Scientist: How does a binder grip a site made largely of polar loop and helix residues, whose hydrogen bonds water can already satisfy? The target is cold shock-like protein CspA from a Rickettsiales endosymbiont of Stachyamoeba lipophora.

Target sequence: MLQGKIKWFNYNKGYGFVQPDNGDKDVFVHISALEKAGINVNDGDLVSYELSTQKGRTSAVNLKKLD

Starting nanobody, numbered sequentially along its chain: QVQLVESGGGLVQAGGTLKLSCAASGSIFEIFVRAWYRQAPGKQRELVASIYDDGGTEYADSVKGRFTISKDNAENTLYLRMNSLKPEDTAVYYCKANVKIGKRYYPYWGQGTQVTVSS

The two are predicted to dock like this:
């Protein structure tokens, strides 16, 4: 399970990025992942997540907000 | 005072068609209405369809090819056309908005509209 913070998320565009804690490159997150997790996020929120690679594209899934 | 009002639900026989509407109002806030959810009795609320700023759409596998999401930006109204309805589509359908207030986004849900599909 990976940890990071929401670098930014734009609800009009329906996507954003997570900045990983370990210094890896930013990870794409689509609004569907937030909707499936039942969470609402804003810039700077701490999250845990998993990586999912579909058709060569890696994204954050199974997100949870960290307090 | 953001309000989301769903309409267009009702009772329909299997194979039928319904069109849901979600009208969003809120005087001074940026309101982004783009998703329909549904909740059947005893189940968790699930995403049904989303439409994005670039016009792209996404659907739950169970409704692909039968449901069409669309949005009228001038009226800030979200639609869901449901064709070939099945009894398993029976649920309360909700629209969801994200409202930007200052620098933050907040979720808002409508009251829901009942869709009942009889066999």
């Amino acid at each position: 399970m990976l940890q990071g913070k929401i670098k930014w998320f734009n609800y009009n565009k329906g996507y954003g990025f997570v900045q990983p804690d370990n210094g890896d490159k930013d990870v794409f997150v689509h609004i569907s992942a937030l909707e499936k997790a039942g969470i609402n996020v804003n810039d700077g929120d701490l999250v845990s997540y998993e990586l999912s690679t579909q058709k060569g594209r890696t994204s954050a899934v199974n997100l949870k907000k960290l307090d | 005072q953001v309000q989301l009002v769903e309409s267009g639900g009702g009772l329909v026989q299997a194979g039928g068609t319904l069109k849901l509407s979600c009208a969003a109002s809120g005087s001074i806030f940026e309101i982004f209405v783009r998703a329909w959810y549904r909740q059947a009795p005893g189940k968790q609320r699930e995403l049904v369809a989303s439409i994005y700023d670039d016009g792209g759409t996404e659907y739950a596998d169970s409704v692909k090819g039968r449901f069409t999401i669309s949005k009228d930006n001038a009226e800030n109204t979200l639609y869901l056309r449901m064709n070939s309805l099945k009894p398993e589509d029976t649920a309360v359908y909700y629209c969801k908005a994200n409202v930007k207030i200052g620098k933050r986004y907040y979720p808002y849900w409508g009251q829901g509209t009942q869709v009942t599909v009889s066999s």

Colleague: Its contacts must repay the cost of displacing that water. Every structure and binding outcome here is a computed prediction, not a measurement.

Scientist: Does leucine in place of Pro107, in the binder's CDR3, improve the fit?

Colleague: Yes, predicted binding improves, and this becomes the parent sequence. Both side chains rest against target Asn40. Elsewhere, binder Tyr37 gains a hydrogen bond to target Glu35's backbone while binder Ser50 loses its bond to that glutamate. Removing rigid proline may let the interface resettle.

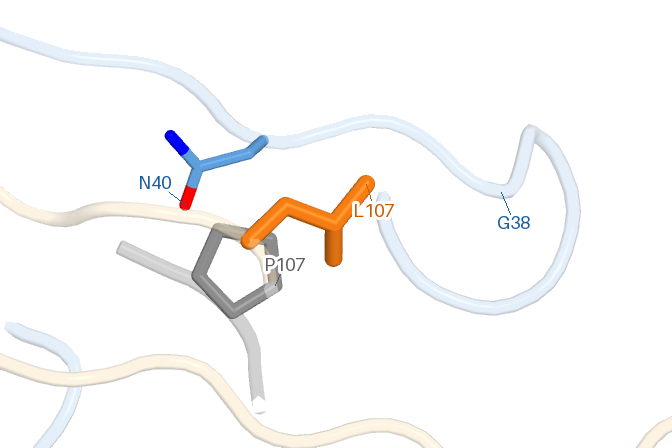
Leucine (orange) in place of Pro107 (gray), with target Gly38 and Asn40 (blue). In every panel, a dashed line is a polar contact in that particular model; the text goes by what most predictions agree on, which may be fewer bonds.

Scientist: Is the design with tyrosine in place of Lys103 and isoleucine in place of Leu107 a stronger binder?

Colleague: No, it is predicted to be weaker, so the parent stays. CDR3 position 103 still only grazes target Asn42, and 107 still meets target Asn40. The contacts don't explain the decline.

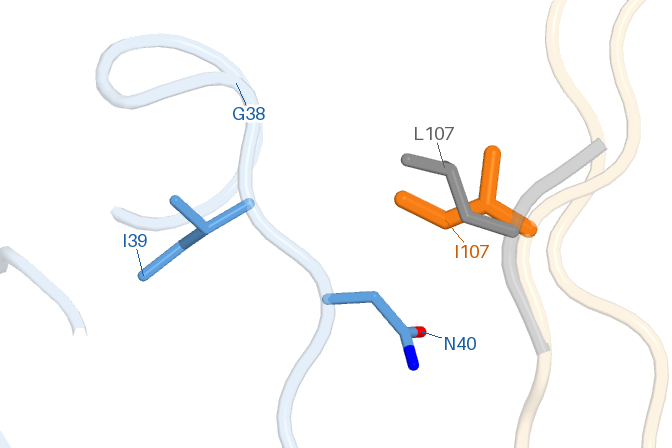
Isoleucine in place of Leu107, with target Gly38, Ile39 and Asn40.

Scientist: With phenylalanine in place of Tyr52, asparagine in place of Asp53 and methionine in place of Leu107, should we expect improvement?

Colleague: Yes, improvement is expected, and all three carry forward. In CDR2, Phe52 adds target His30 to its packing against Ile31 and Ser32. Asn53 hydrogen-bonds to the backbone of target Asn12, a residue the aspartate hardly reaches. Met107 keeps target Asn40. This design alone can't apportion the credit.

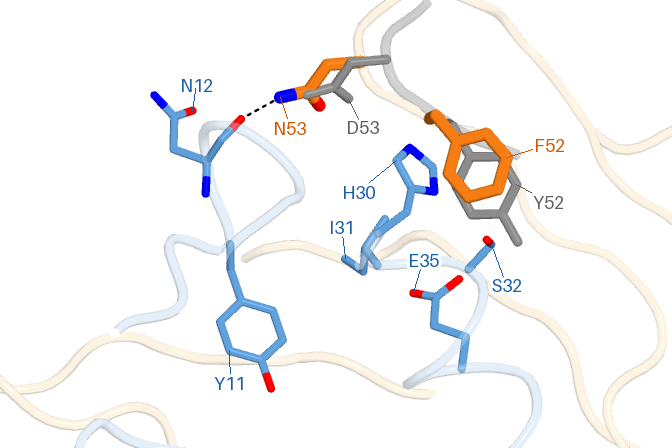
Phenylalanine and asparagine in place of Tyr52 and Asp53, with target Asn12, His30, Ile31 and Ser32.

Scientist: Would leucine in place of Phe52 and arginine in place of Tyr105 destabilise the complex?

Colleague: Yes, severely, in the prediction. In the parent, Phe52 covers target residues 30 to 32, and CDR3's Tyr105 lies against target Tyr11. Losing both rings may remove important packing, but the variant has no reliable modelled arrangement to inspect.

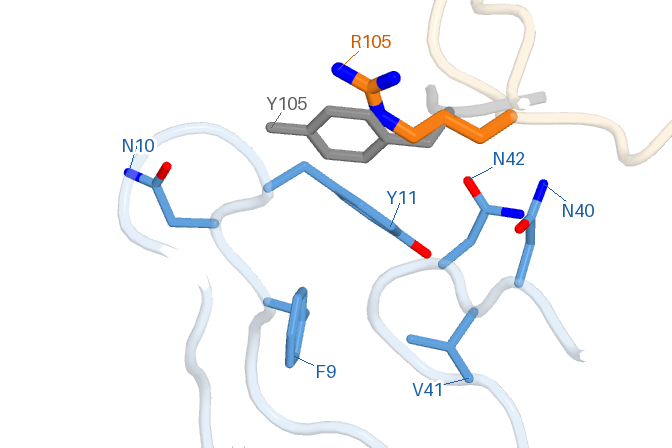
Arginine in place of Tyr105, with target Tyr11, Asn40 and Asn42.

Scientist: Does leucine in place of Met107 make the binder stickier?

Colleague: No, it is modelled as less sticky. This reversal isolates methionine as the better residue here. Both touch target Asn40, so perhaps the flexible, unbranched chain simply follows that loop more closely.

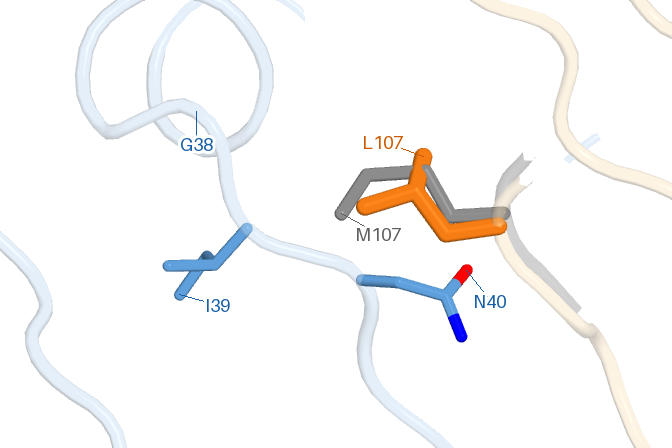
Leucine in place of Met107, with target Gly38, Ile39 and Asn40.

Scientist: Does phenylalanine in place of Tyr105 improve complementarity?

Colleague: No, predicted binding worsens sharply. The ring still meets target Tyr11, and its backbone still bonds to target Asn40 and Asn42. What disappears is the hydroxyl and the hydrogen bond to target Tyr11's backbone, suggesting that a ring alone is insufficient.

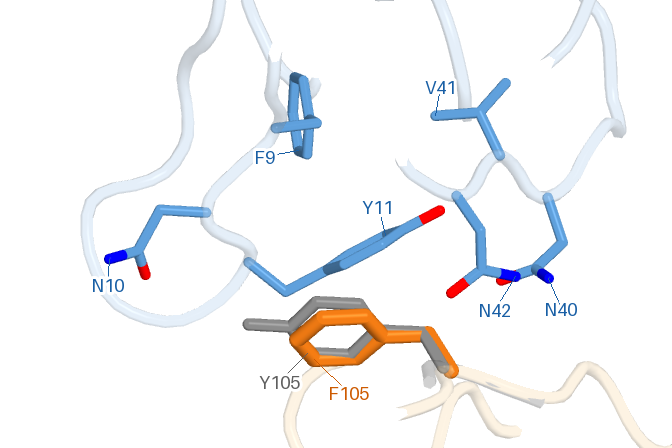
Phenylalanine in place of Tyr105, with target Tyr11, Asn40 and Asn42.

Scientist: Is binding stronger with arginine in place of Ser50, asparagine in place of Phe52 and leucine in place of Arg104?

Colleague: No, it is predicted to be far weaker, with no trustworthy placement on the target. In the parent, Ser50 bonds to target Glu35, Phe52 covers target Ile31, and Arg104 leans on target Asn42. Crowding at 50 or lost nonpolar surface at 52 could be responsible.

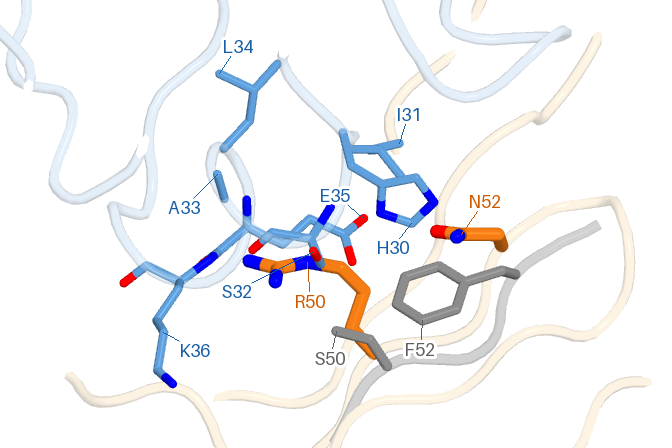
Arginine and asparagine in place of Ser50 and Phe52, overlaid on the parent's pose, with target Ile31, Ser32 and Glu35.

Scientist: If we introduce serine in place of Phe32, in CDR1, should the binder improve?

Colleague: No, expect a decline. Phenylalanine lies against target Tyr11 and Asn12; serine keeps the first contact and hydrogen-bonds to the second residue. That bond may not repay the cost of stripping water from its partners.

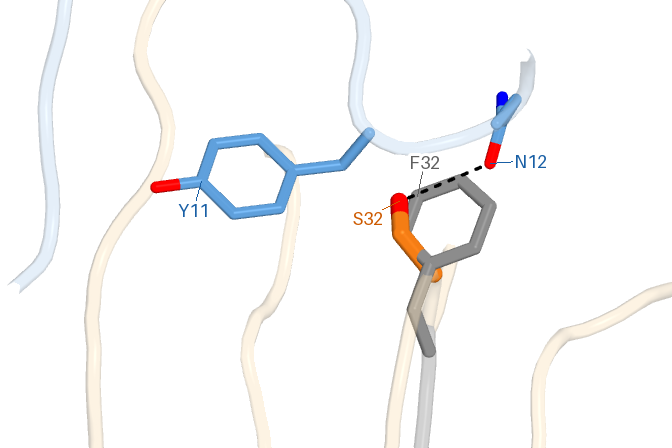
Serine in place of Phe32, with target Tyr11 and Asn12.

Scientist: Would you expect glycine in place of Asn53 to destabilise the complex?

Colleague: No, computed stability stays about the same. Glycine gives up the bond to target Asn12's backbone and makes no lasting contact, so that bond appears dispensable. The parent keeps Asn53.

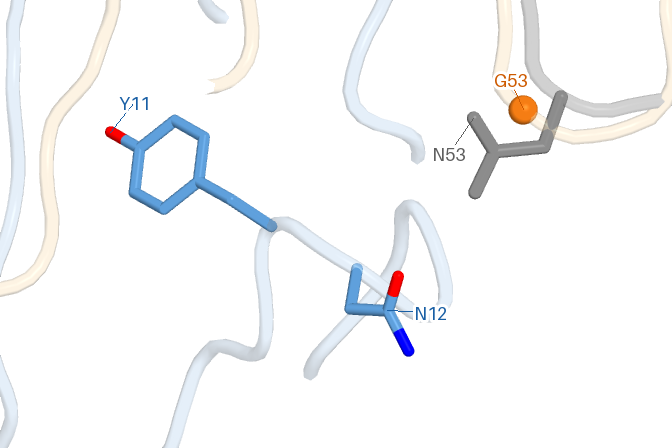
Glycine in place of Asn53, with target Tyr11 and Asn12.

Scientist: Do leucine in place of Glu58 and valine in place of Asn98 make the binder stickier?

Colleague: Yes, it is predicted to be stickier, and both join the parent sequence. In CDR2, Glu58 only brushes target Ser32, whereas leucine settles against target Ser32 and Lys36. In CDR3, Val98 keeps target Tyr11 and trades a hydrogen bond to target Asn40 for packing. Polar residues offer carbon surfaces too, which may suit these nonpolar replacements, though their contributions aren't separated.

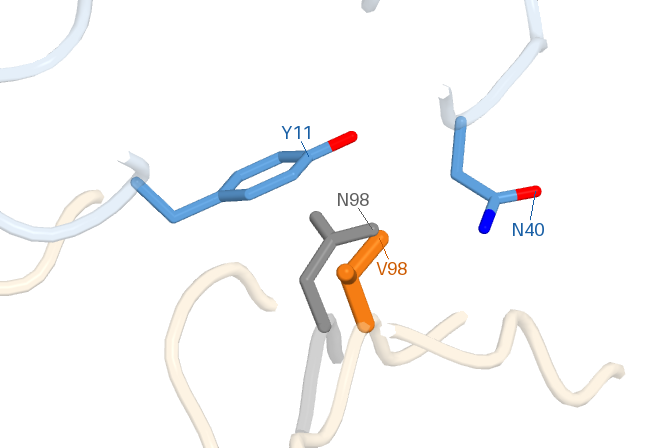
Valine in place of Asn98, with target Tyr11 and Asn40.

Scientist: Does the fit improve with leucine in place of Phe52, lysine in place of Tyr105 and serine in place of Met107?

Colleague: No, modelled binding worsens. Lys105 gains a salt bridge to target Asp43 and a bond to target Phe9's backbone. But Leu52 loses contact with target Glu35, and Ser107 all but abandons methionine's patch, now target Gly38, Ile39 and Asn40. The new polar links apparently fail to compensate.

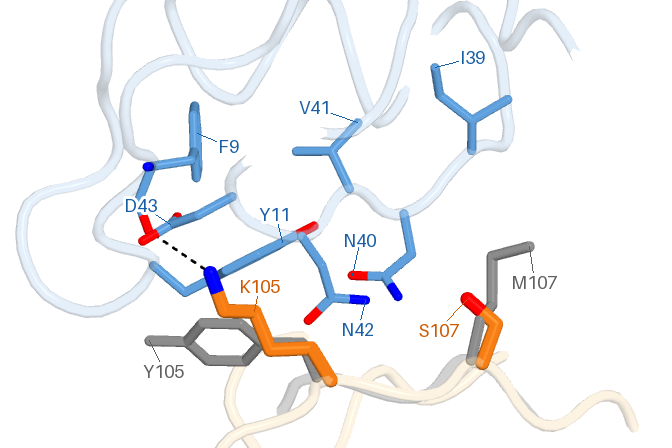
Lysine and serine in place of Tyr105 and Met107, with target Phe9, Tyr11, Asn40 and Asp43.

Scientist: Is the design with tyrosine in place of Val98 stronger than the parent?

Colleague: No, it is predicted to be much weaker. Tyrosine keeps target Tyr11 and Asn40 and adds hydrogen bonds to target Glu35 and the Ile39 backbone. However, binder Val33 loses target Tyr11, and binder Phe52 loses target Glu35. The large ring may displace its neighbours.

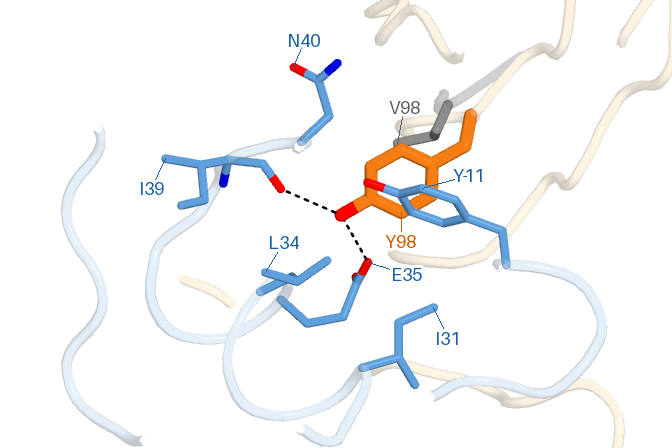
Tyrosine in place of Val98, with target Tyr11, Glu35, Ile39 and Asn40.

Scientist: Should we expect improvement from isoleucine in place of Phe32, asparagine in place of Val98 and leucine in place of Met107?

Colleague: No, a decline is expected. Ile32 keeps target Tyr11 and Asn12, and Asn98 regains its bond to target Asn40, but Leu107 loses target Gly38 and Ile39. That fits the earlier preference for methionine without proving the cause.

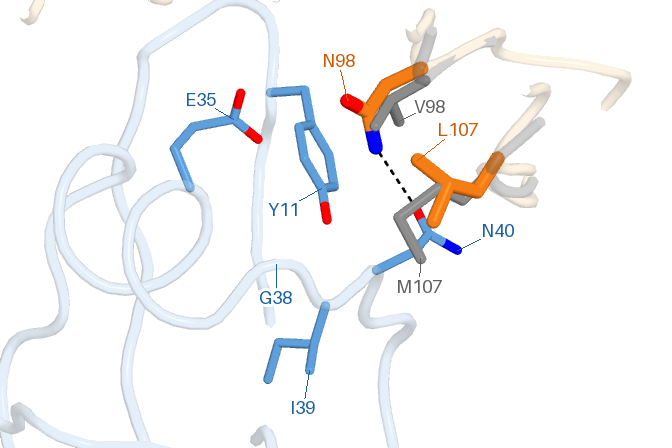
Asparagine and leucine in place of Val98 and Met107, with target Tyr11, Gly38, Ile39 and Asn40.

Scientist: Would tyrosine in place of Leu58 and arginine in place of Lys96 destabilise the complex?

Colleague: Yes, the modelled complex is less stable. Arginine preserves CDR3's salt bridge to target Glu35, while Tyr58 holds target Lys36 but loses target Ser32. Either bulkier side chain might sit less well against the helix.

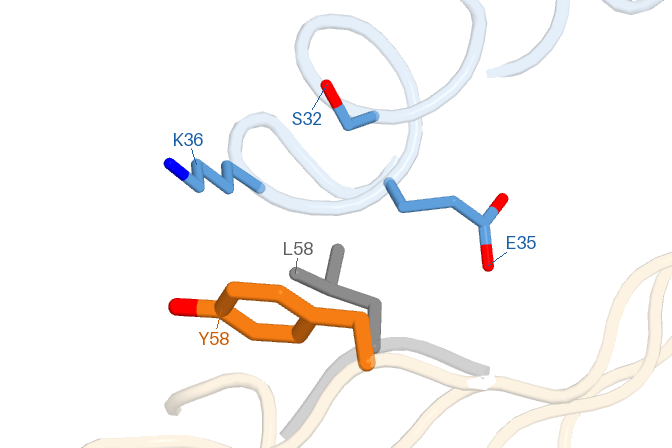
Tyrosine in place of Leu58, with target Ser32, Glu35 and Lys36.

Scientist: Does isoleucine in place of Phe32, by itself, make the binder stickier?

Colleague: No, it is predicted to be about equally sticky, and the parent stays. Isoleucine retains target Tyr11 but not Asn12. The earlier decline involving this mutation therefore probably arises at binder positions 98 or 107.

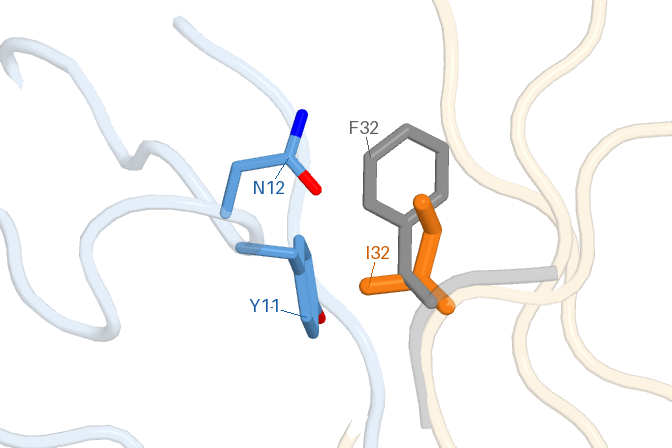
Isoleucine in place of Phe32, with target Tyr11 and Asn12.

Scientist: Do asparagine in place of Val98 and alanine in place of Met107 improve complementarity?

Colleague: No, computed binding worsens. Asn98 again bonds to target Asn40, but alanine falls short of target Gly38 and Ile39, and binder Val33 loses target Tyr11. Lost packing plausibly outweighs the bond.

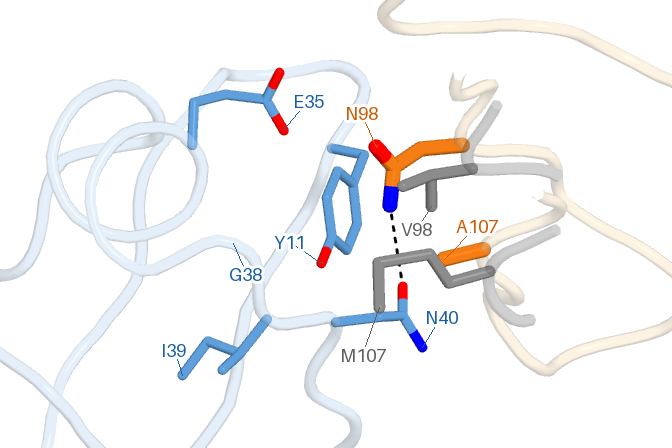
Asparagine and alanine in place of Val98 and Met107, with target Tyr11, Gly38, Ile39 and Asn40.

Scientist: Is the binder stronger with glycine in place of Phe32?

Colleague: Yes, it is predicted to be stronger, and glycine is kept. The ring's packing against target Tyr11 and Asn12 dwindles to a faint touch on Tyr11, while binder Glu30 gains a hydrogen bond to target Asn12. Glycine may allow CDR1 a shape that serine and isoleucine don't; smallness alone wouldn't explain serine's decline.

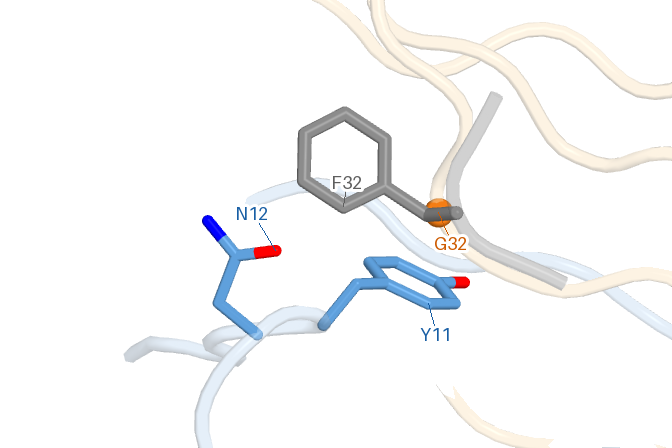
Glycine in place of Phe32, with target Tyr11 and Asn12.

Scientist: Which design is best overall?

Colleague: That one, carrying Gly32, Phe52, Asn53, Leu58, Val98 and Met107. It is predicted to bind far better than the start, with a confidently modelled interface.

Final sequence: QVQLVESGGGLVQAGGTLKLSCAASGSIFEIGVRAWYRQAPGKQRELVASIFNDGGTLYADSVKGRFTISKDNAENTLYLRMNSLKPEDTAVYYCKAVVKIGKRYYMYWGQGTQVTVSS

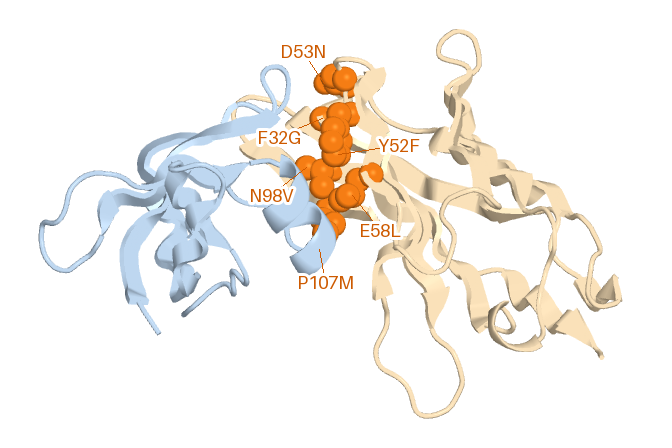
The final complex, with the target pale blue, the binder pale orange and side chains differing from the start as orange spheres.

Scientist: So what does this target want from a binder?

Colleague: Against the target's loops, the predictions favor Tyr105, hydroxyl included, beside target Tyr11, with its backbone bonded to target Asn40 and Asn42. They also favor flexible Met107 across target Gly38 to Asn40, compact Val98, and glycine at binder position 32. Position 53 seems more forgiving.

Against the helix, they favor nonpolar Phe52 and Leu58, with binder Ser50 and Lys96 engaging target Glu35, although that evidence comes from combined mutations.

They argue against a bulky ring at 98, shorter side chains at 107, replacing Tyr105, and assuming that an extra hydrogen bond or salt bridge means a better design.